# A helical minibinder on an OsmC family protein

The binder covers a largely helical patch of an OsmC family protein from Bacteroidota, where hydrophobic side chains lie among lysines and arginines.

Target sequence: MKINLERINDKYLFELTNKNGHKILLDRKYSEDYNVKGPSPMELLLMGVAGCSSIDIISILEKQKLQAKSYKMEVFGDRESEPGSPFSKIHVELQIDGDIPPDRIIRAAHLSFDKYCSVSKNLEKTSEIAHSIILNGKKIKIA

Starting binder: SEEEIATLRRIQDILEAELDRLLEAIDELKKSGDGDEEEREELDEIFFAVIEAAMEVDDEIERLLQ

The binder's second helix makes most of the contacts, with target Ile60, Lys63 and Gln64 on one side and Arg104, Arg107, Leu111, Lys115 and Tyr116 on the other. Its first helix reaches target Lys63 and Lys65. Every structure and effect on binding here comes from computation, not experiment. Each variant is built on the working design, the best so far, and compared with it.

## E56D

Binder Glu56 forms a salt bridge with target Lys115, and both hydrogen-bonds to and leans on target Tyr116. With E56D, the complex is predicted to form more readily. Aspartate keeps these contacts, perhaps with less flexibility to give up on binding. This becomes the working design.

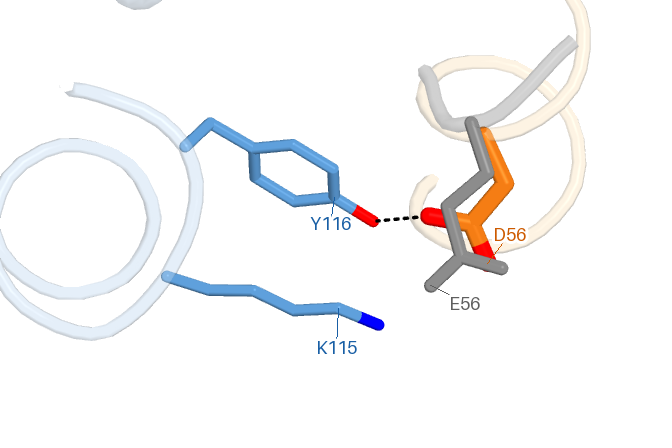
E56D beside target Lys115 and Tyr116, with the old side chain gray, the new one orange and target residues blue. Each close-up shows one of several predicted models, with close polar atoms joined by dashes; the text counts only contacts that most of the models share.

## F48W + A53Q + D59H

Binder Phe48 rests on target Gln64, Arg104 and Arg107, binder Asp59 grazes target Tyr116, and Ala53 has no lasting contact. Upon replacement, the modelled complex forms more readily. Trp48 additionally reaches target Ile60 and Leu111, His59 lies against Tyr116 and hydrogen-bonds to target Asp56, and Gln53 stays free. The larger indole plausibly buries more hydrophobic surface, but no replacement can be credited alone. All three are carried forward.

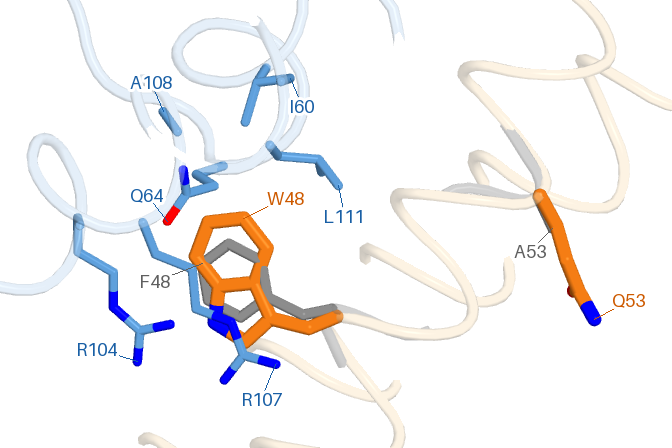
F48W + A53Q, with target Ile60, Gln64, Arg104, Arg107 and Leu111.

## D56L

Binder Asp56 engages target Lys115 and Tyr116. With D56L in place, predicted binding is far weaker. Leucine only brushes Tyr116; lacking a carboxylate, it cannot supply the salt bridge or hydrogen bond, which probably explains the loss.

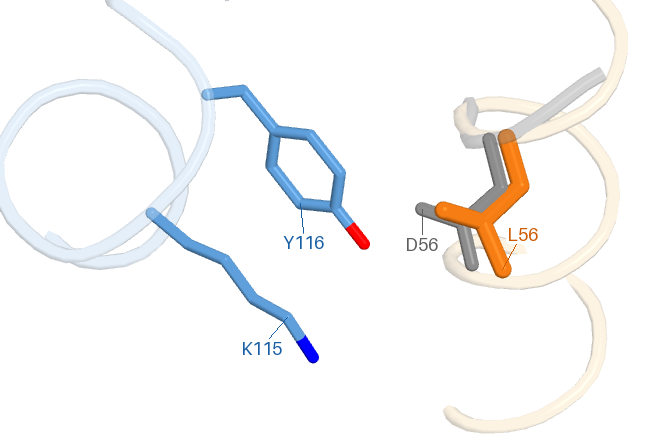
D56L beside target Lys115 and Tyr116.

## E52D + Q66S

Binder Glu52 lies on target Leu111, pairs with Lys115 and makes a backbone hydrogen bond with Tyr116; binder Gln66 makes one with target Lys19. Predicted binding after these replacements deteriorates. Asp52 keeps its polar partners, but it and binder Trp48 both lose Leu111, while Ser66 hardly meets Lys19. Either replacement could be responsible.

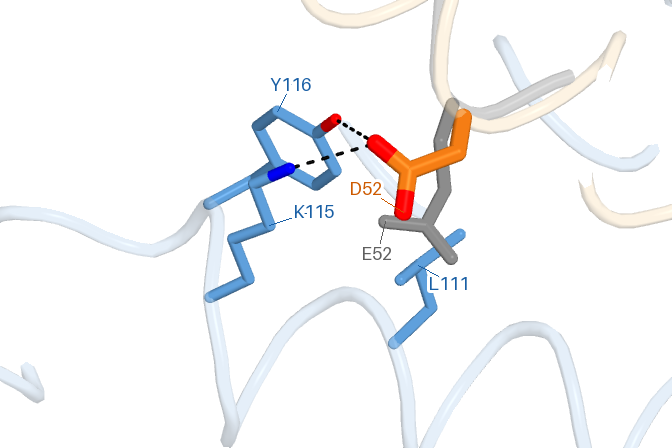
E52D beside target Leu111, Lys115 and Tyr116.

## M55Q

Binder Met55 nestles among target Asp56, Ser59, Ile60, Lys63 and Tyr116. For M55Q, the computed result is parity with the working design. Glutamine still touches Ile60 and Tyr116 and hydrogen-bonds to the others, apparently offsetting its lower hydrophobicity. Methionine stays.

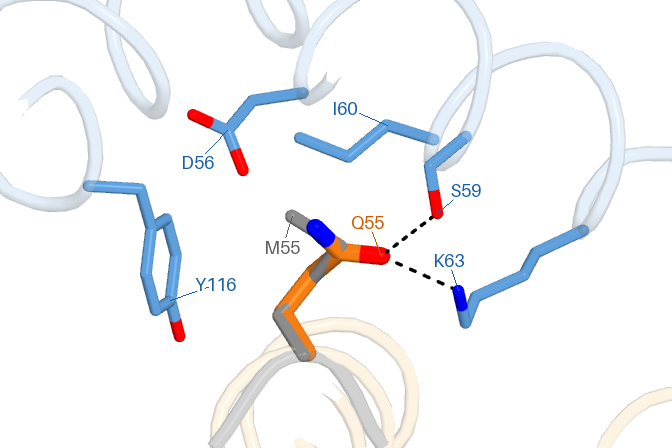
M55Q among target Asp56, Ser59, Ile60, Lys63 and Tyr116.

## L19M + D58P

Binder Leu19 leans on target Lys63, with which binder Asp58 forms a salt bridge. With L19M + D58P, the complex is expected to form less readily. Met19 keeps its contact, but Pro58 has none. The missing charge and proline's strain on a helix are likely causes, though neither replacement is isolated.

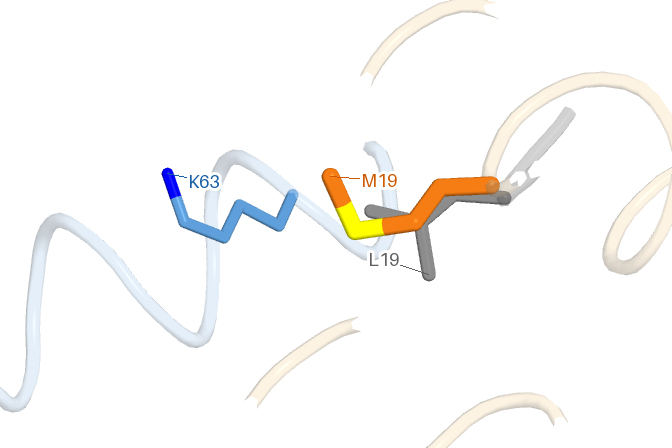
L19M beside target Lys63.

## E52V + D56N

Binder Glu52 and Asp56 both pair with target Lys115 and contact Tyr116. Upon replacement, the modelled complex forms less readily. Val52 retains target Leu111 and the backbone bond, and Asn56 still hydrogen-bonds to Tyr116. Neither is charged, however, so Lys115 loses its salt bridges, a plausible cost.

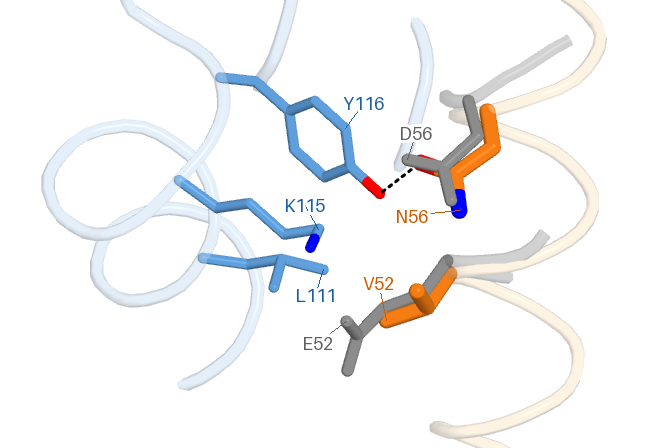
E52V + D56N beside target Leu111, Lys115 and Tyr116.

## D56F

Binder Asp56 again starts out bonded to target Lys115 and Tyr116. With D56F in place, predicted binding is much weaker. The ring scarcely reaches Tyr116 and, like leucine, seems to offer nothing in exchange for the polar bonds.

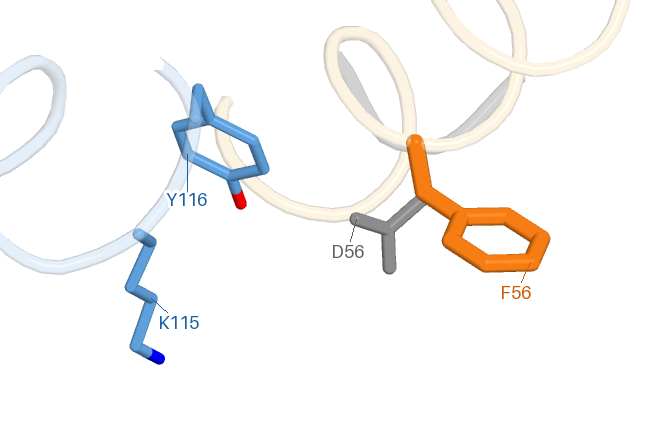
D56F beside target Lys115 and Tyr116.

## L23I + E45N + F47W

Binder Leu23 and Phe47 rest on target Gln64, and binder Glu45 pairs with target Arg107. Binding after these replacements is predicted to deteriorate. Trp47 adds target Arg104, but Ile23 and Asn45 make no lasting contact. The lost packing and salt bridge may together outweigh the larger ring.

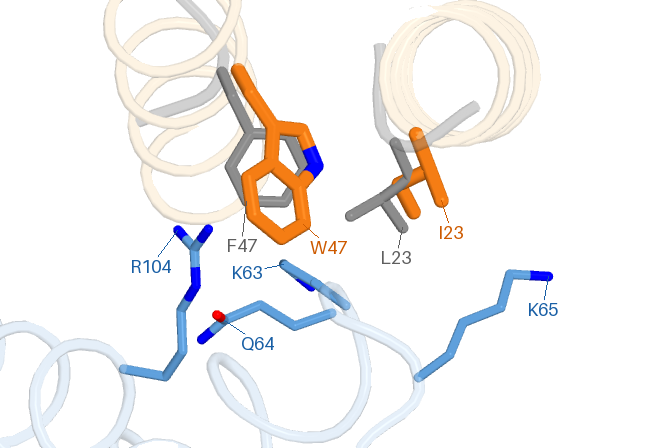
F47W + L23I, with target Lys63, Gln64, Lys65 and Arg104.

## E52Y

Binder Glu52 spans target Leu111, Lys115 and Tyr116. For E52Y, the prediction is a loss relative to the working design. Tyrosine lies against the same residues and keeps the backbone bond, but not the salt bridge. A rigid ring may suit this site less than a flexible, charged chain.

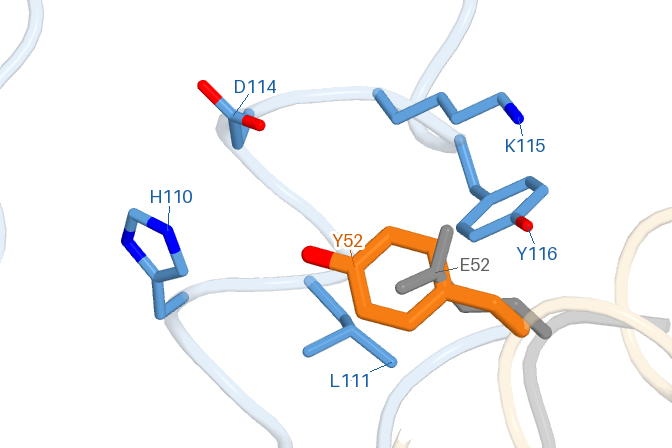
E52Y near target Leu111, Lys115 and Tyr116.

## D58V

Binder Asp58 pairs with target Lys63. With D58V, the complex is predicted to form far less readily. Valine makes no lasting contact, and the first helix changes partners, with binder Leu19 leaving target Lys63 and Asp20 leaving Lys65. The salt bridge may anchor this region, although valine, like proline, is also a poor helix former.

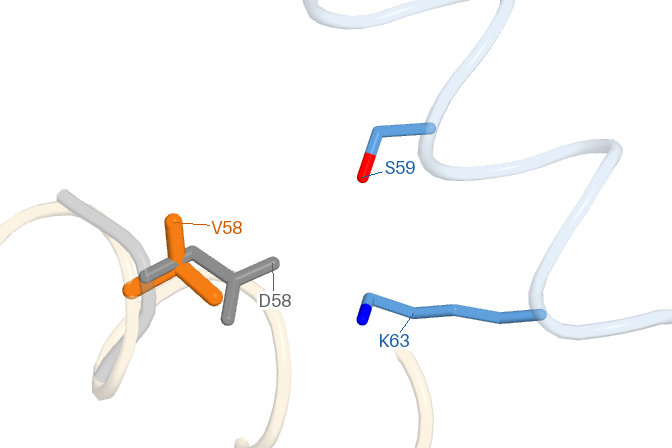
D58V beside target Ser59 and Lys63.

## D44E + F47M

Binder Asp44 pairs with target Arg104 while sitting near the like-charged Asp103, and binder Phe47 rests on target Gln64. Upon replacement, the modelled complex forms more readily. Met47 moves onto Arg104 and binder Ile51 shifts from target Lys63 to Gln64. Yet Glu44 loses the salt bridge while staying near Asp103, and binder His59 loses its hydrogen bond, so the contacts do not readily explain the gain. Both replacements join the working design.

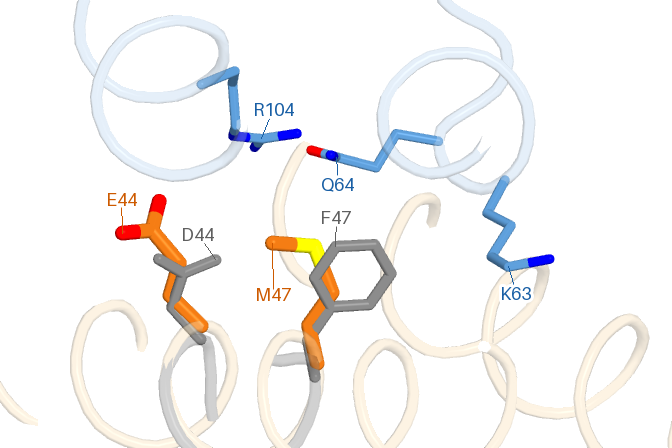
F47M + D44E, with target Lys63, Gln64 and Arg104.

## L19F + L23F + D56E

Binder Leu19 and Leu23 touch target Lys63 and Gln64 respectively, and binder Asp56 holds target Lys115 and Tyr116. With these replacements in place, predicted binding is far weaker. Phe19 shifts to Gln64, Phe23 loses contact, and Glu56 keeps only Lys115. This fits the earlier preference for aspartate, but the bulky rings may share the blame.

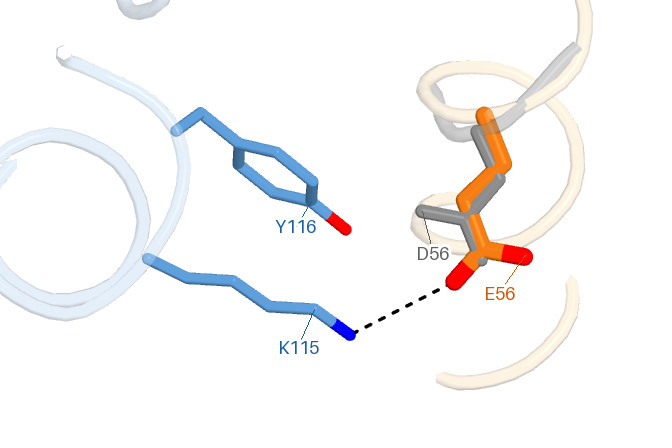
D56E beside target Lys115 and Tyr116.

## L29V + D34P

Binder Leu29, in the first helix, and Asp34, in the following loop, have no lasting target contact. Predicted binding after replacement remains comparable. The new residues also stay clear, presumably explaining the indifference, and neither is kept.

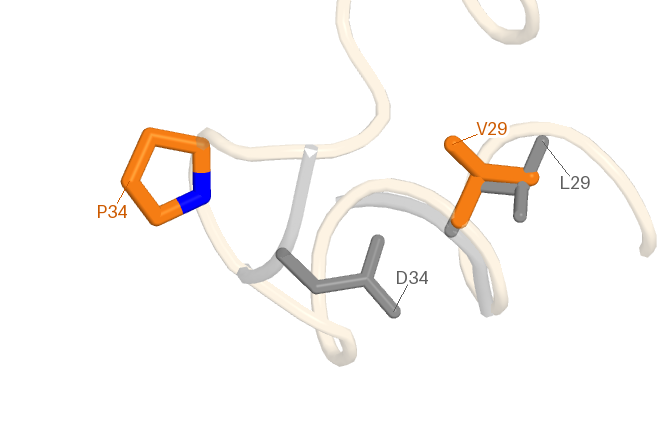
L29V + D34P, with no target residue close enough to draw.

## E16K

Binder Glu16 now forms a salt bridge with target Lys65. For E16K, the computed result is parity. Lysine makes no lasting contact, suggesting that this peripheral pair contributes little. Glutamate stays.

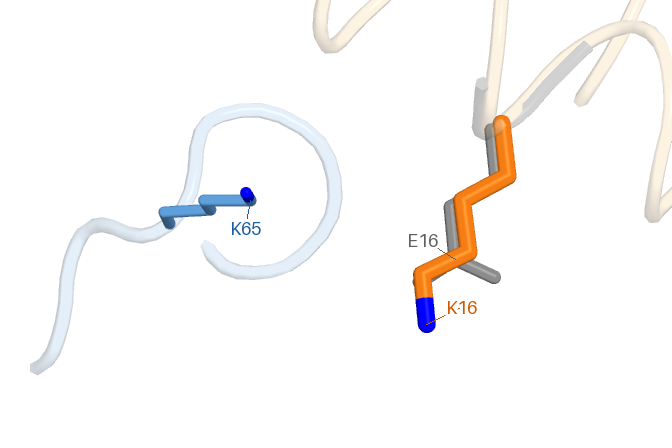
E16K beside target Lys65.

## E2R + I61V + R63M

Binder Glu2, Ile61 and Arg63 make no sustained contact with the target. With these replacements, the complex is expected to form about as readily. The new side chains likewise stay off the target, and binder His59 slips from target Tyr116 at no evident cost. The working design is unchanged.

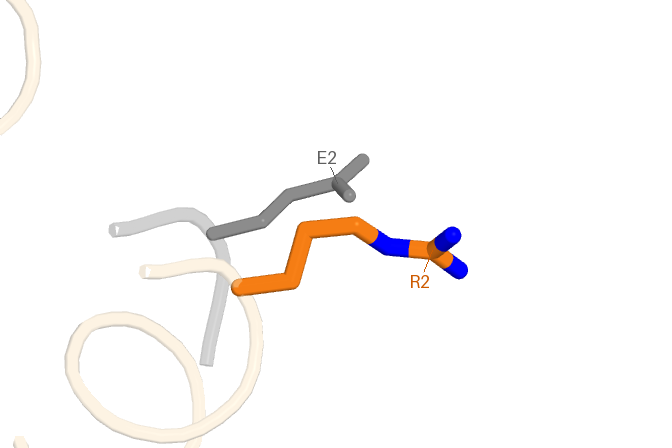
E2R, with no target residue close enough to draw.

## L19E

Binder Leu19 leans on target Lys63. Upon L19E, the modelled complex forms less readily. Glutamate touches the lysine without forming a salt bridge, and binder Trp48 loses target Leu111. An unpaired charge may be unwelcome against the lysine's hydrocarbon stem.

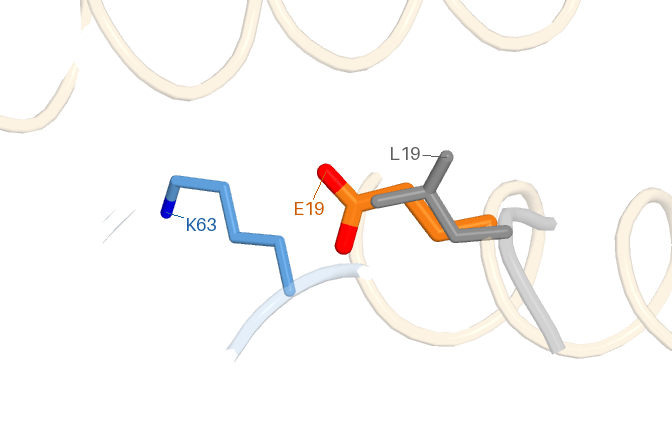
L19E beside target Lys63.

## E52R

Binder Glu52 covers target Leu111 and pairs with Lys115. With E52R in place, predicted binding is about the same. Arginine keeps Leu111 and the backbone bond with Tyr116, but loses the salt bridge and approaches the like-charged target Arg107. The salt bridge therefore seems dispensable given a long, flexible chain, though binder Glu44 also regains target Arg104 and may compensate. Glutamate is retained.

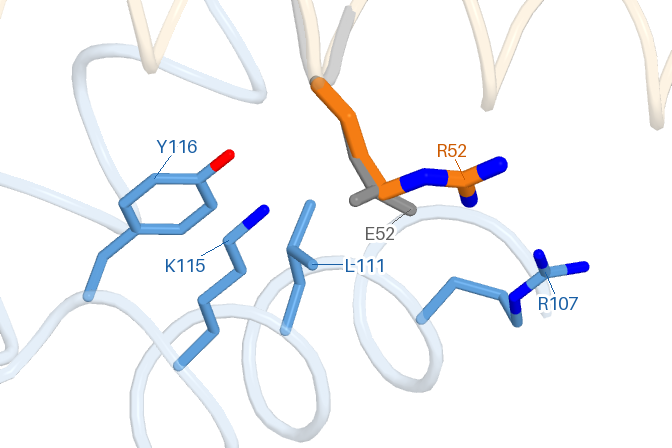
E52R near target Arg107, Leu111, Lys115 and Tyr116.

## M55R + L65Y

Binder Met55 sits against target Asp56, Ile60, Lys63 and Tyr116, while binder Leu65 grazes target Lys19. Predicted binding after these replacements deteriorates. Arg55 gains a salt bridge with target Asp56 but leaves Ile60, and Tyr65 makes no lasting contact. Since the tolerated glutamine keeps Ile60, that packing may matter, although Tyr65 could contribute.

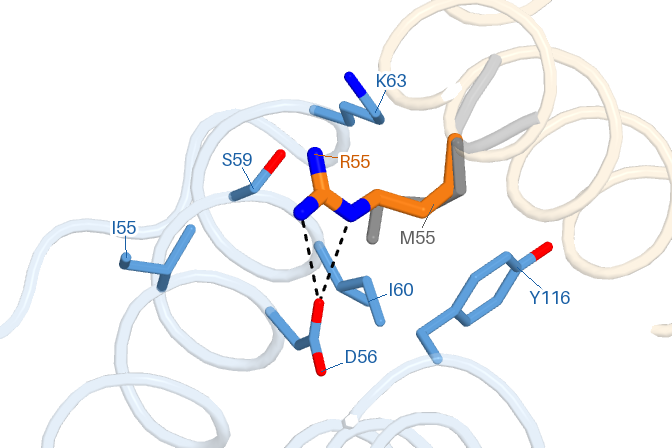
M55R among target Asp56, Ser59, Ile60, Lys63 and Tyr116.

## What this target wants

The best design carries D44E + F47M + F48W + A53Q + E56D + D59H. It is predicted to bind far better than the starting binder, with a confidently modelled interface.

Final binder: SEEEIATLRRIQDILEAELDRLLEAIDELKKSGDGDEEEREELEEIMWAVIEQAMDVDHEIERLLQ

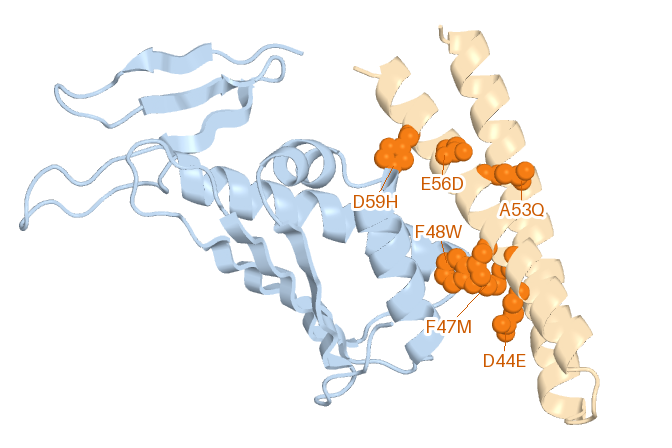
The final complex, with the target pale blue, the binder pale orange and side chains that differ from the start as orange spheres.

The predictions favor a hydrophobic center on the binder's second helix, flanked by acidic side chains. The clearest preferences are for aspartate at binder position 56, facing target Lys115 and Tyr116, and at 58, facing target Lys63. Between the target's helices, binder Trp48 and Ile51 cover Ile60 and Gln64, with the tryptophan reaching Leu111. Trp48, His59, Glu44 and Met47 are supported only as parts of combined replacements.

Binder position 52 appears to need a long, flexible chain over target Leu111, either glutamate or arginine. Position 55 accepts methionine or glutamine, both of which reach target Ile60. On the first helix, the predictions favor keeping Leu19 and Leu23, while the charge at 16 and the noncontacting positions tried matter little.

The models argue against hydrophobic replacements at binder positions 56 and 58, tyrosine at 52 and glutamate at 19. Although the target patch is basic, an acidic side chain seems to help only where it meets a well-placed partner.